User: A lone tryptophan sits near the end of my target, a tetratricopeptide repeat protein from Nostoc. How does this minibinder meet it?

Target: MLADIYNDRGLAHFALQDNQAAMLDFNLAIRLNANDYRAYFNRACACGRNGDNFGAVRDFSQVIRLNPSNAQAYVNRGVAQYRVSLNASLLLREEWK

Starting binder: MTERQRELLALLFRAYVDFKYDKARAKSLASGDHGDDDAGTPTIAEYEQAAEYFDEELREILREFERR

Predicted complex (target, then binder):
């Protein structure tokens, strides 16, 4: 399936640390098959690497919607939520100085 | 309290609640026969340690808020 090809190419770009190319391919894979949670999972990981923790939460939420028994998706969404909280805490502390 | 401070505090509480839910759900799903960890993701034990740090960070934020 063409979506699987883009997902696999995106994973190769991700492994090579080319996050922009990886994101483009994961976006294409999702556009071609919006029901395959693999591409959402992979895009969420790429979002996390880019520091886009809100994007990671959104995409891991799609993984959970499509496969609600995926323990790894809950672990990774939780990590992304924790990273959101760390940034919010840092910003609050800056305002209290 | 400024509007920005209120927004950041609301974000912090929401992230905390969602984190605790995800922790509990992951723990329930990762019973003993699901213990194979992939590289780049935390184990349940590492997740538990992060939860302790998150609890402490939240308590510190609330204490600072009460002082002001």
């Amino acid at each position: 399936m063409l979506a699987d090809i883009y997902n696999d190419r995106g994973l190769a770009h991700f492994a090579l640390q080319d996050n922009q190319a990886a994101m483009l391919d994961f976006n294409l894979a999702i556009r071609l098959n919006a029901n395959d949670y693999r591409a959402y999972f992979n895009r969420a990981c790429a979002c996390g690497r880019n520091g886009d923790n809100f994007g990671a939460v959104r995409d891991f939420s799609q993984v959970i919607r499509l496969n609600p028994s995926n323990a790894q998706a809950y672990v990774n969404r939780g990590v992304a939520q924790y990273r959101v909280s760390l940034n919010a805490s840092l910003l609050l502390r800056e305002e209290w100085k | 309290m400024t509007e920005r401070q209120r927004e950041l505090l609301a974000l912090l509480f929401r992230a905390y609640v969602d984190f605790k839910y995800d922790k509990a759900r992951a723990k329930s799903l990762a019973s003993g026969d699901h213990g194979d960890d992939d590289a780049g993701t935390p184990t349940i034990a590492e997740y538990e340690q992060a939860a302790e740090y998150f609890d402490e960070e939240l308590r510190e934020i609330l204490r600072e808020f009460e002082r002001r």

Expert: Glu64 and Arg68, at the end of the binder's second helix, rest against that tryptophan, Trp96. The binder's first helix runs along the target's helical face, from Glu95 past Tyr82 to Tyr74. All structures and effects here are computed, not measured: each outcome comes from comparing predicted interfaces. Each candidate alters the binder and is judged against the baseline, the best design so far.

User: What do Phe54Thr and Glu64Leu do?

Expert: Computed binding goes down, so the start remains the baseline. The binder's Phe54 lies against target Tyr82 and Ser85, and Glu64 against Trp96. Threonine may be too small to replace the ring, but the candidate has no reliable placement, and either substitution could be responsible.

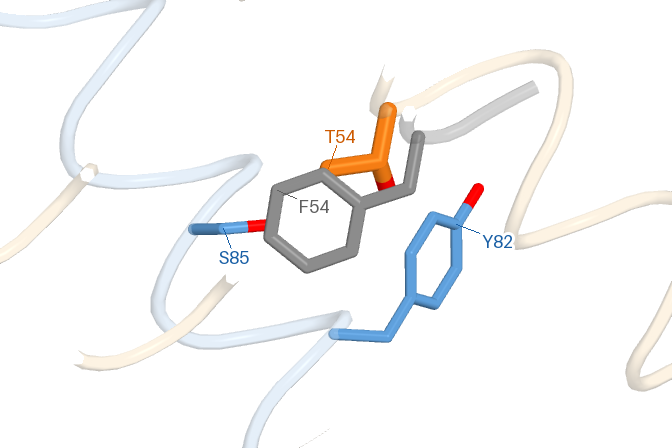
Phe54Thr near target Tyr82 and Ser85, with the old side chain gray, the new one orange and target residues blue. Throughout, dashed lines are the polar contacts of just the one model drawn; the text counts only contacts that most of the models share.

User: And Gln5Asp, Leu11Ala and Ala15Ser?

Expert: They are inferior by the score and are dropped. In the baseline, these first-helix positions touch the target's Leu92 and Glu95, its Phe54, Val84 and Ala88, and its Ser85, respectively. Losing leucine's nonpolar bulk or bringing an acid near Glu95 could hurt, though the model cannot place this candidate confidently.

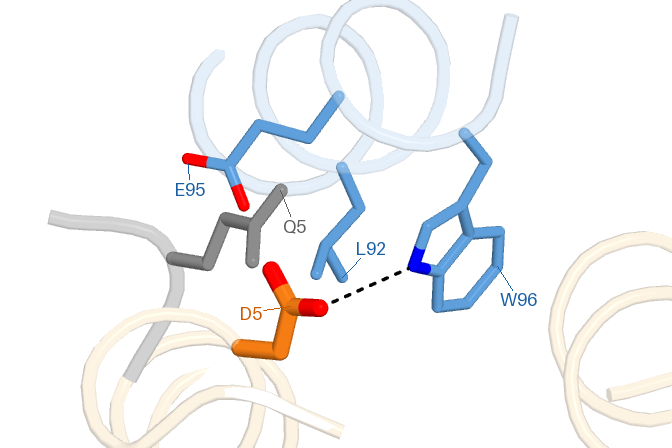
Gln5Asp with target Leu92, Glu95 and Trp96.

User: What about Glu57Asp with Phe65Ala?

Expert: Computed binding goes up, making this the baseline. The shorter Asp57 keeps the hydrogen bond to target Ser89 and the salt bridge to Arg93. Ala65 settles against target Trp96, which phenylalanine only grazed. Smaller side chains may let the second helix sit closer, but neither substitution is tested alone.

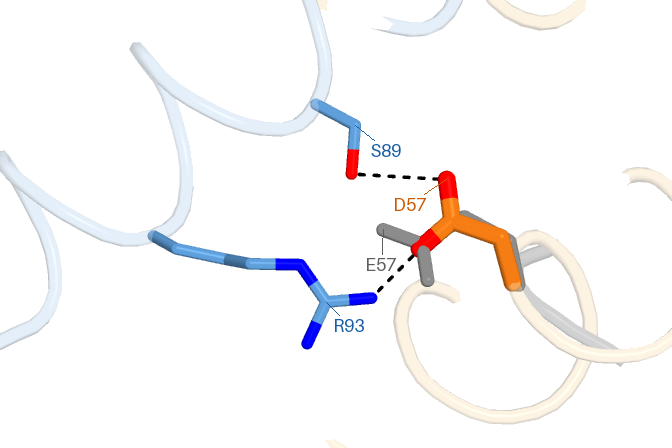
Glu57Asp with target Ser89 and Arg93.

User: How does Pro42Glu fare?

Expert: It is level by the score and is not kept. The loop proline touches target Val75, Asn76 and Val79, with a backbone hydrogen bond to Gln72. Glutamate makes no lasting contact, which suggests these interactions are dispensable.

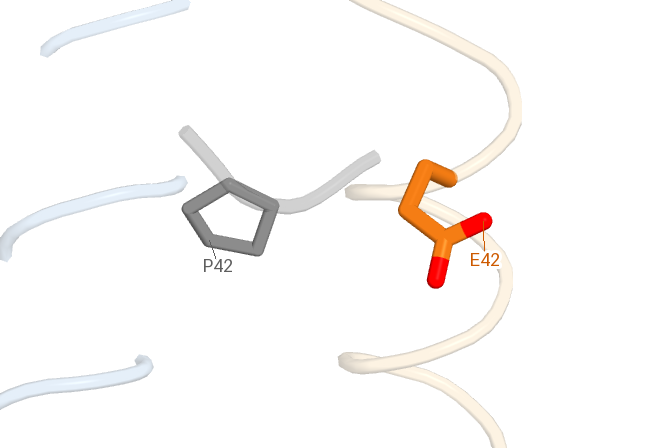
Pro42Glu, with the old binder laid onto the new pose and no target residue close enough to draw.

User: And Asp38Pro?

Expert: Computed binding holds steady, as does the baseline. Proline reaches target Phe41, where the loop aspartate had no regular partner, but the added contact brings no evident benefit.

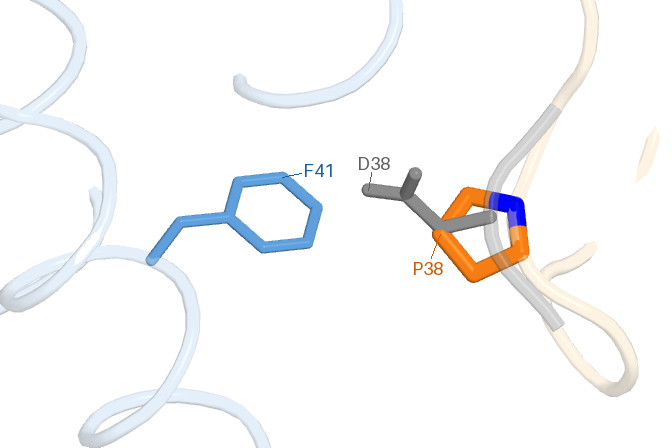
Asp38Pro with target Phe41.

User: What happens with Leu12Ile?

Expert: It is superior by the score and is carried forward. Leucine touches target Ser85, whereas isoleucine, branching nearer the backbone, meets Ala88 and Ser89. Its shape probably suits these small residues better. Meanwhile, binder Asp57 trades target Ser89 and Arg93 for a hydrogen bond to Tyr82.

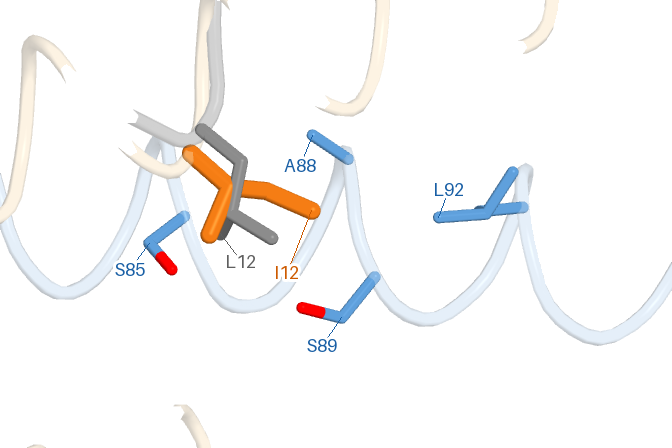
Leu12Ile with target Ser85, Ala88, Ser89 and Leu92.

User: What about Gln5Ser, Gln49Glu and Glu66Arg?

Expert: Computed binding goes up, and all three join the baseline. Serine only brushes target Leu92 and Glu95, which glutamine rested against, while positions 49 and 66 have no stable target contact before or after. The contacts do not explain the gain.

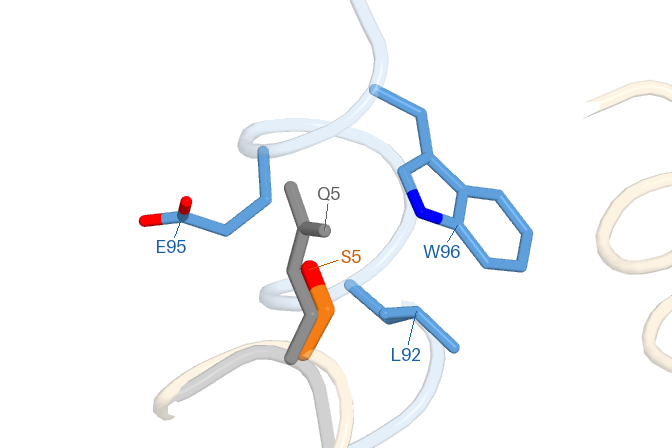
Gln5Ser with target Leu92, Glu95 and Trp96.

User: And Ala15Phe with Leu29Gly?

Expert: Computed binding goes down sharply, so both are discarded. Ala15 sits against target Gln81, where a ring may not fit. Glycine removes the side chain covering target Ser69, Ala71 and Tyr74, and tends to loosen helices. With no dependable pose, both explanations remain conjecture.

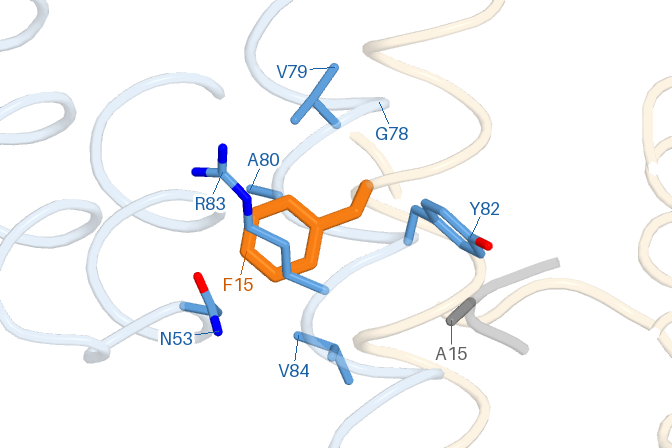
Ala15Phe, laid onto the earlier design's pose, with target residues including Gly78, Tyr82 and Val84.

User: How do Leu8Phe, Phe19Leu and Arg68Lys compare?

Expert: They are far inferior by the score and are set aside. In the baseline, Leu8 nestles among target Ala88, Leu91 and Leu92, Phe19 covers Gly78 and Tyr82, and Arg68 hydrogen-bonds to Trp96's backbone. Each substitution keeps the general chemistry, so shape may matter, but the candidate's position is too uncertain to say where.

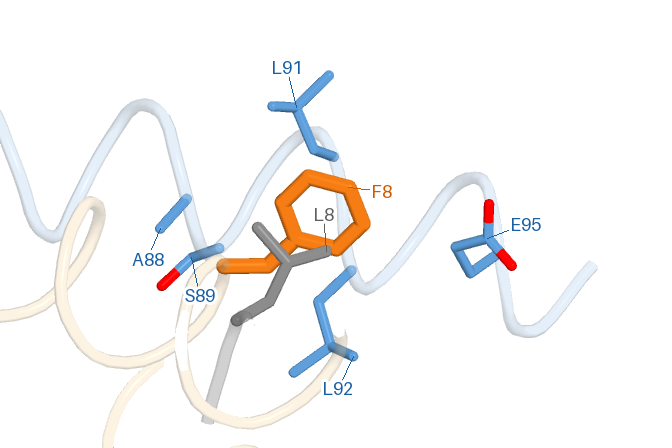
Leu8Phe, laid onto the earlier design's pose, with target residues including Ala88, Leu91 and Leu92.

User: What about Leu9Trp and Phe19Asn?

Expert: Computed binding goes down steeply, and the baseline stands. Again no trustworthy pose emerges. Tryptophan could crowd target Leu92, which Leu9 touches. Both candidates lacking Phe19 do badly, consistent with its ring filling the space over target Gly78, though neither isolates that position.

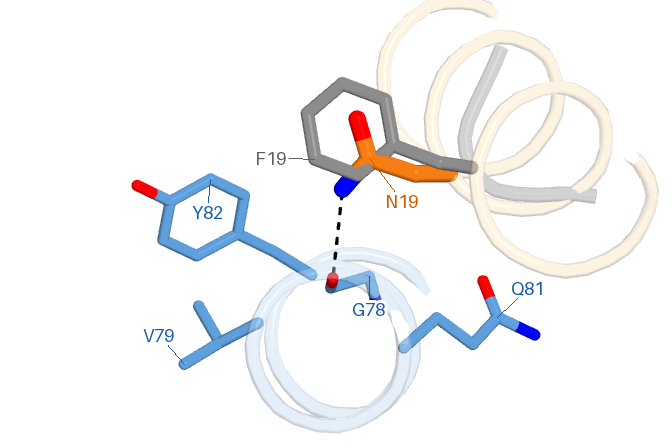
Phe19Asn with target Gly78, Val79, Gln81 and Tyr82.

User: And Leu11Met, Ala26Leu and Asp37Trp?

Expert: By the score, this candidate is much inferior and is not kept. Met11 retains the target's Phe54 and Ala88 but loses Val84. Leu26 presses on target Ala71, Tyr74 and Val75, which alanine only skimmed, and Trp37 reaches Cys45. Binder Ile61, however, leaves target Leu92 and Trp96, so the added bulk may unseat the far end.

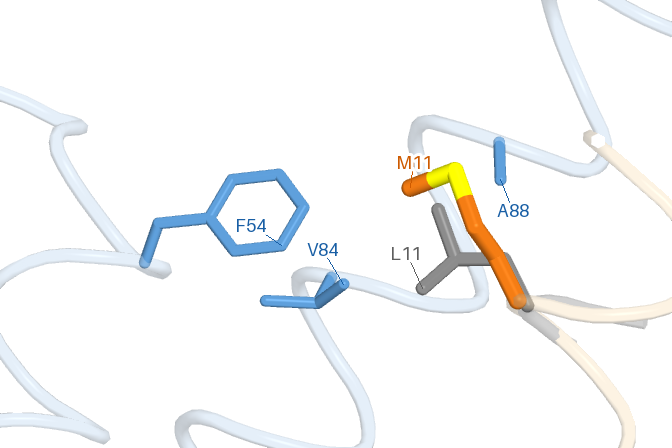
Leu11Met with target Phe54, Val84 and Ala88.

User: What do Tyr47Ile, Tyr53His and Phe54Met do?

Expert: Computed binding goes up, giving a new baseline. Ile47 adds target Val79 to its predecessor's contacts with Val75 and Gly78, a natural nonpolar match. His53 hydrogen-bonds to target Tyr82, which the old tyrosine hardly reached. Met54 stays on Tyr82 but leaves Ser85, so a ring is not essential there. The credit belongs to the set.

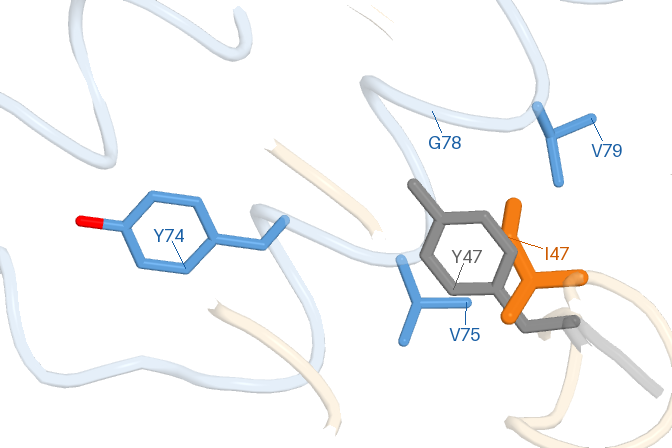
Tyr47Ile with target Tyr74, Val75, Gly78 and Val79.

User: And Ser28Glu, Thr43Ala and Arg68His?

Expert: Computed binding is about the same, so none is adopted. Position 28 has no steady partner either way, and Ala43 moves onto target Val75. His68 stays against target Trp96 without arginine's backbone hydrogen bond, suggesting that bond is optional.

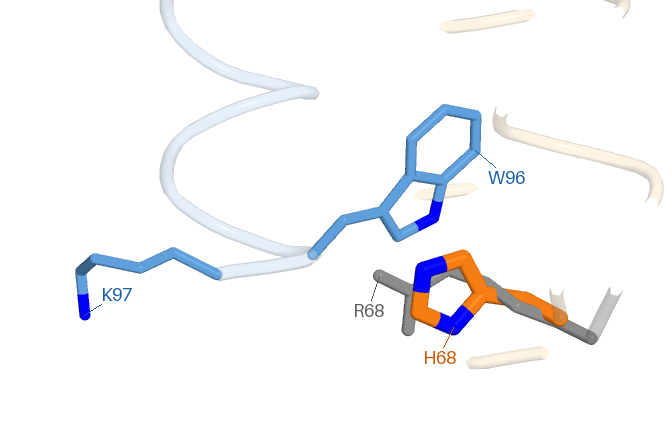
Arg68His with target Trp96 and Lys97.

User: How about Asp22Lys?

Expert: Computed binding goes down a long way, and aspartate stays. It lies against target Tyr74 and forms a salt bridge with Arg77. Lysine would replace that attraction with repulsion, a likely reason the model finds no convincing placement.

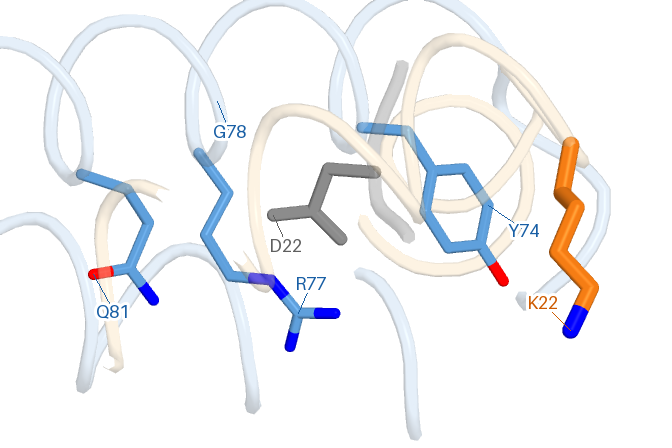
Asp22Lys, laid onto the earlier design's pose, with target Tyr74, Arg77, Gly78 and Gln81.

User: What does Thr43Ala do alone?

Expert: It ties with the baseline by the score and is left out. Alanine contacts target Val75, which threonine only grazes, while binder Pro42 loses target Gln72 and Asn76. Gains and losses may cancel.

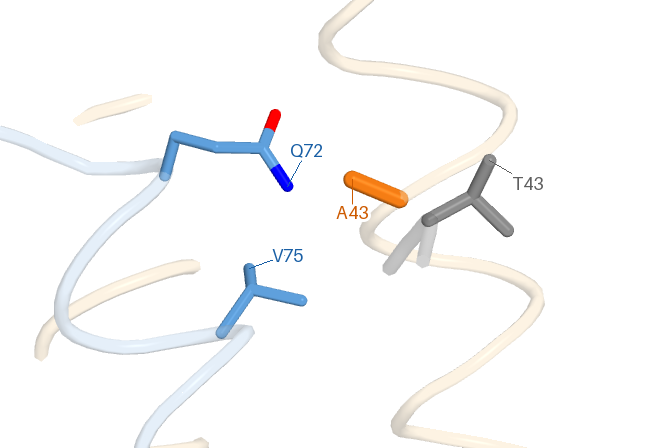
Thr43Ala with target Gln72 and Val75.

User: And Asp22Phe, Pro42Arg and Ile47Met?

Expert: The candidate is far inferior by the score, leaving the baseline in place. Phe22 touches target Ile64, Tyr74 and Arg77 but cannot form a salt bridge, although binder Asp18 picks one up with Arg77. Arg42 gains a backbone hydrogen bond to target Asn76 yet brings its positive charge near Arg83. Met47 loses target Val79. Any of the three could contribute.

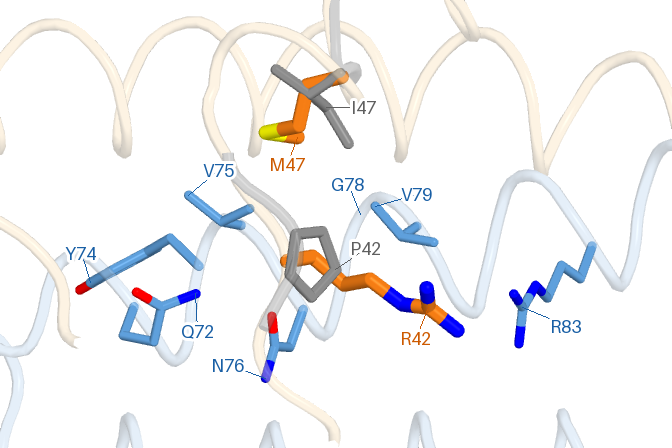
Pro42Arg and Ile47Met with target residues including Val75, Asn76, Val79 and Arg83.

User: What about Asp22Tyr, Pro42Trp and Ala50Ile?

Expert: Computed binding goes down heavily, and these are dropped. Tyr22 also reaches target Ile64 while forfeiting the Arg77 salt bridge. Of proline's target partners, Trp42 keeps only Val79, and Ile50 touches Tyr82 as alanine did. Every replacement of Asp22 removes its negative charge and accompanies a large loss, which points to that charge as important.

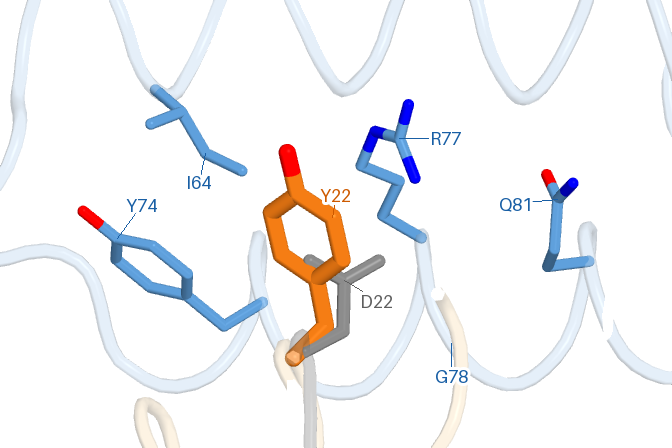
Asp22Tyr with target residues including Ile64, Tyr74 and Arg77.

User: Which design is best overall?

Expert: The one carrying Gln5Ser, Leu12Ile, Tyr47Ile, Gln49Glu, Tyr53His, Phe54Met, Glu57Asp, Phe65Ala and Glu66Arg. It is far superior to the start by the score, with a confidently predicted interface.

Final binder: MTERSRELLALIFRAYVDFKYDKARAKSLASGDHGDDDAGTPTIAEIEEAAEHMDEDLREILREARRR

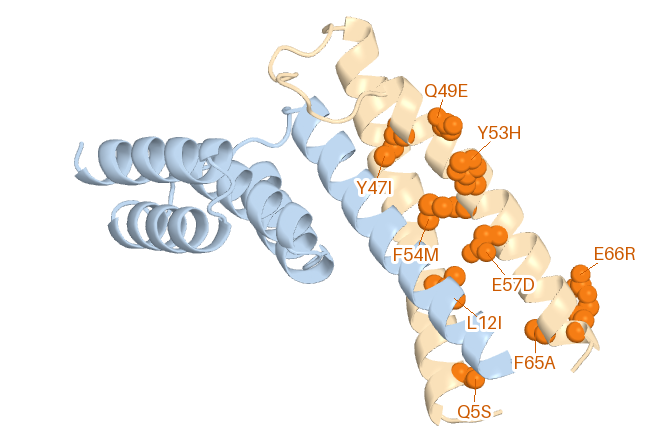
The final complex, with the target pale blue, the binder pale orange and side chains that differ from the start as orange spheres.

User: So what does this target want from a binder?

Expert: The predictions favor a closely fitted nonpolar surface with well-placed charges. The clearest evidence, from single substitutions, supports Asp22 opposite target Arg77 and Ile12 against Ala88 and Ser89.

Support for the rest comes from grouped substitutions and modelled contacts. On the first helix, it favors leucines at 8, 11 and 29 against the target's Leu91, Val84 and Tyr74, a small residue at 15, and Phe19 over target Gly78. On the second, it favors Ile47 against target Val75 and Val79, His53 and Met54 at Tyr82, an acid at 57 near Arg93, and Ile61 and Ala65 beside Trp96. Loop positions 38, 42 and 43 tolerate the single substitutions tried, without gain.

The predictions argue against a positive charge at 22 and, less directly, against rings at 15 or 22, losing Phe19, and adding bulk merely to make more contacts.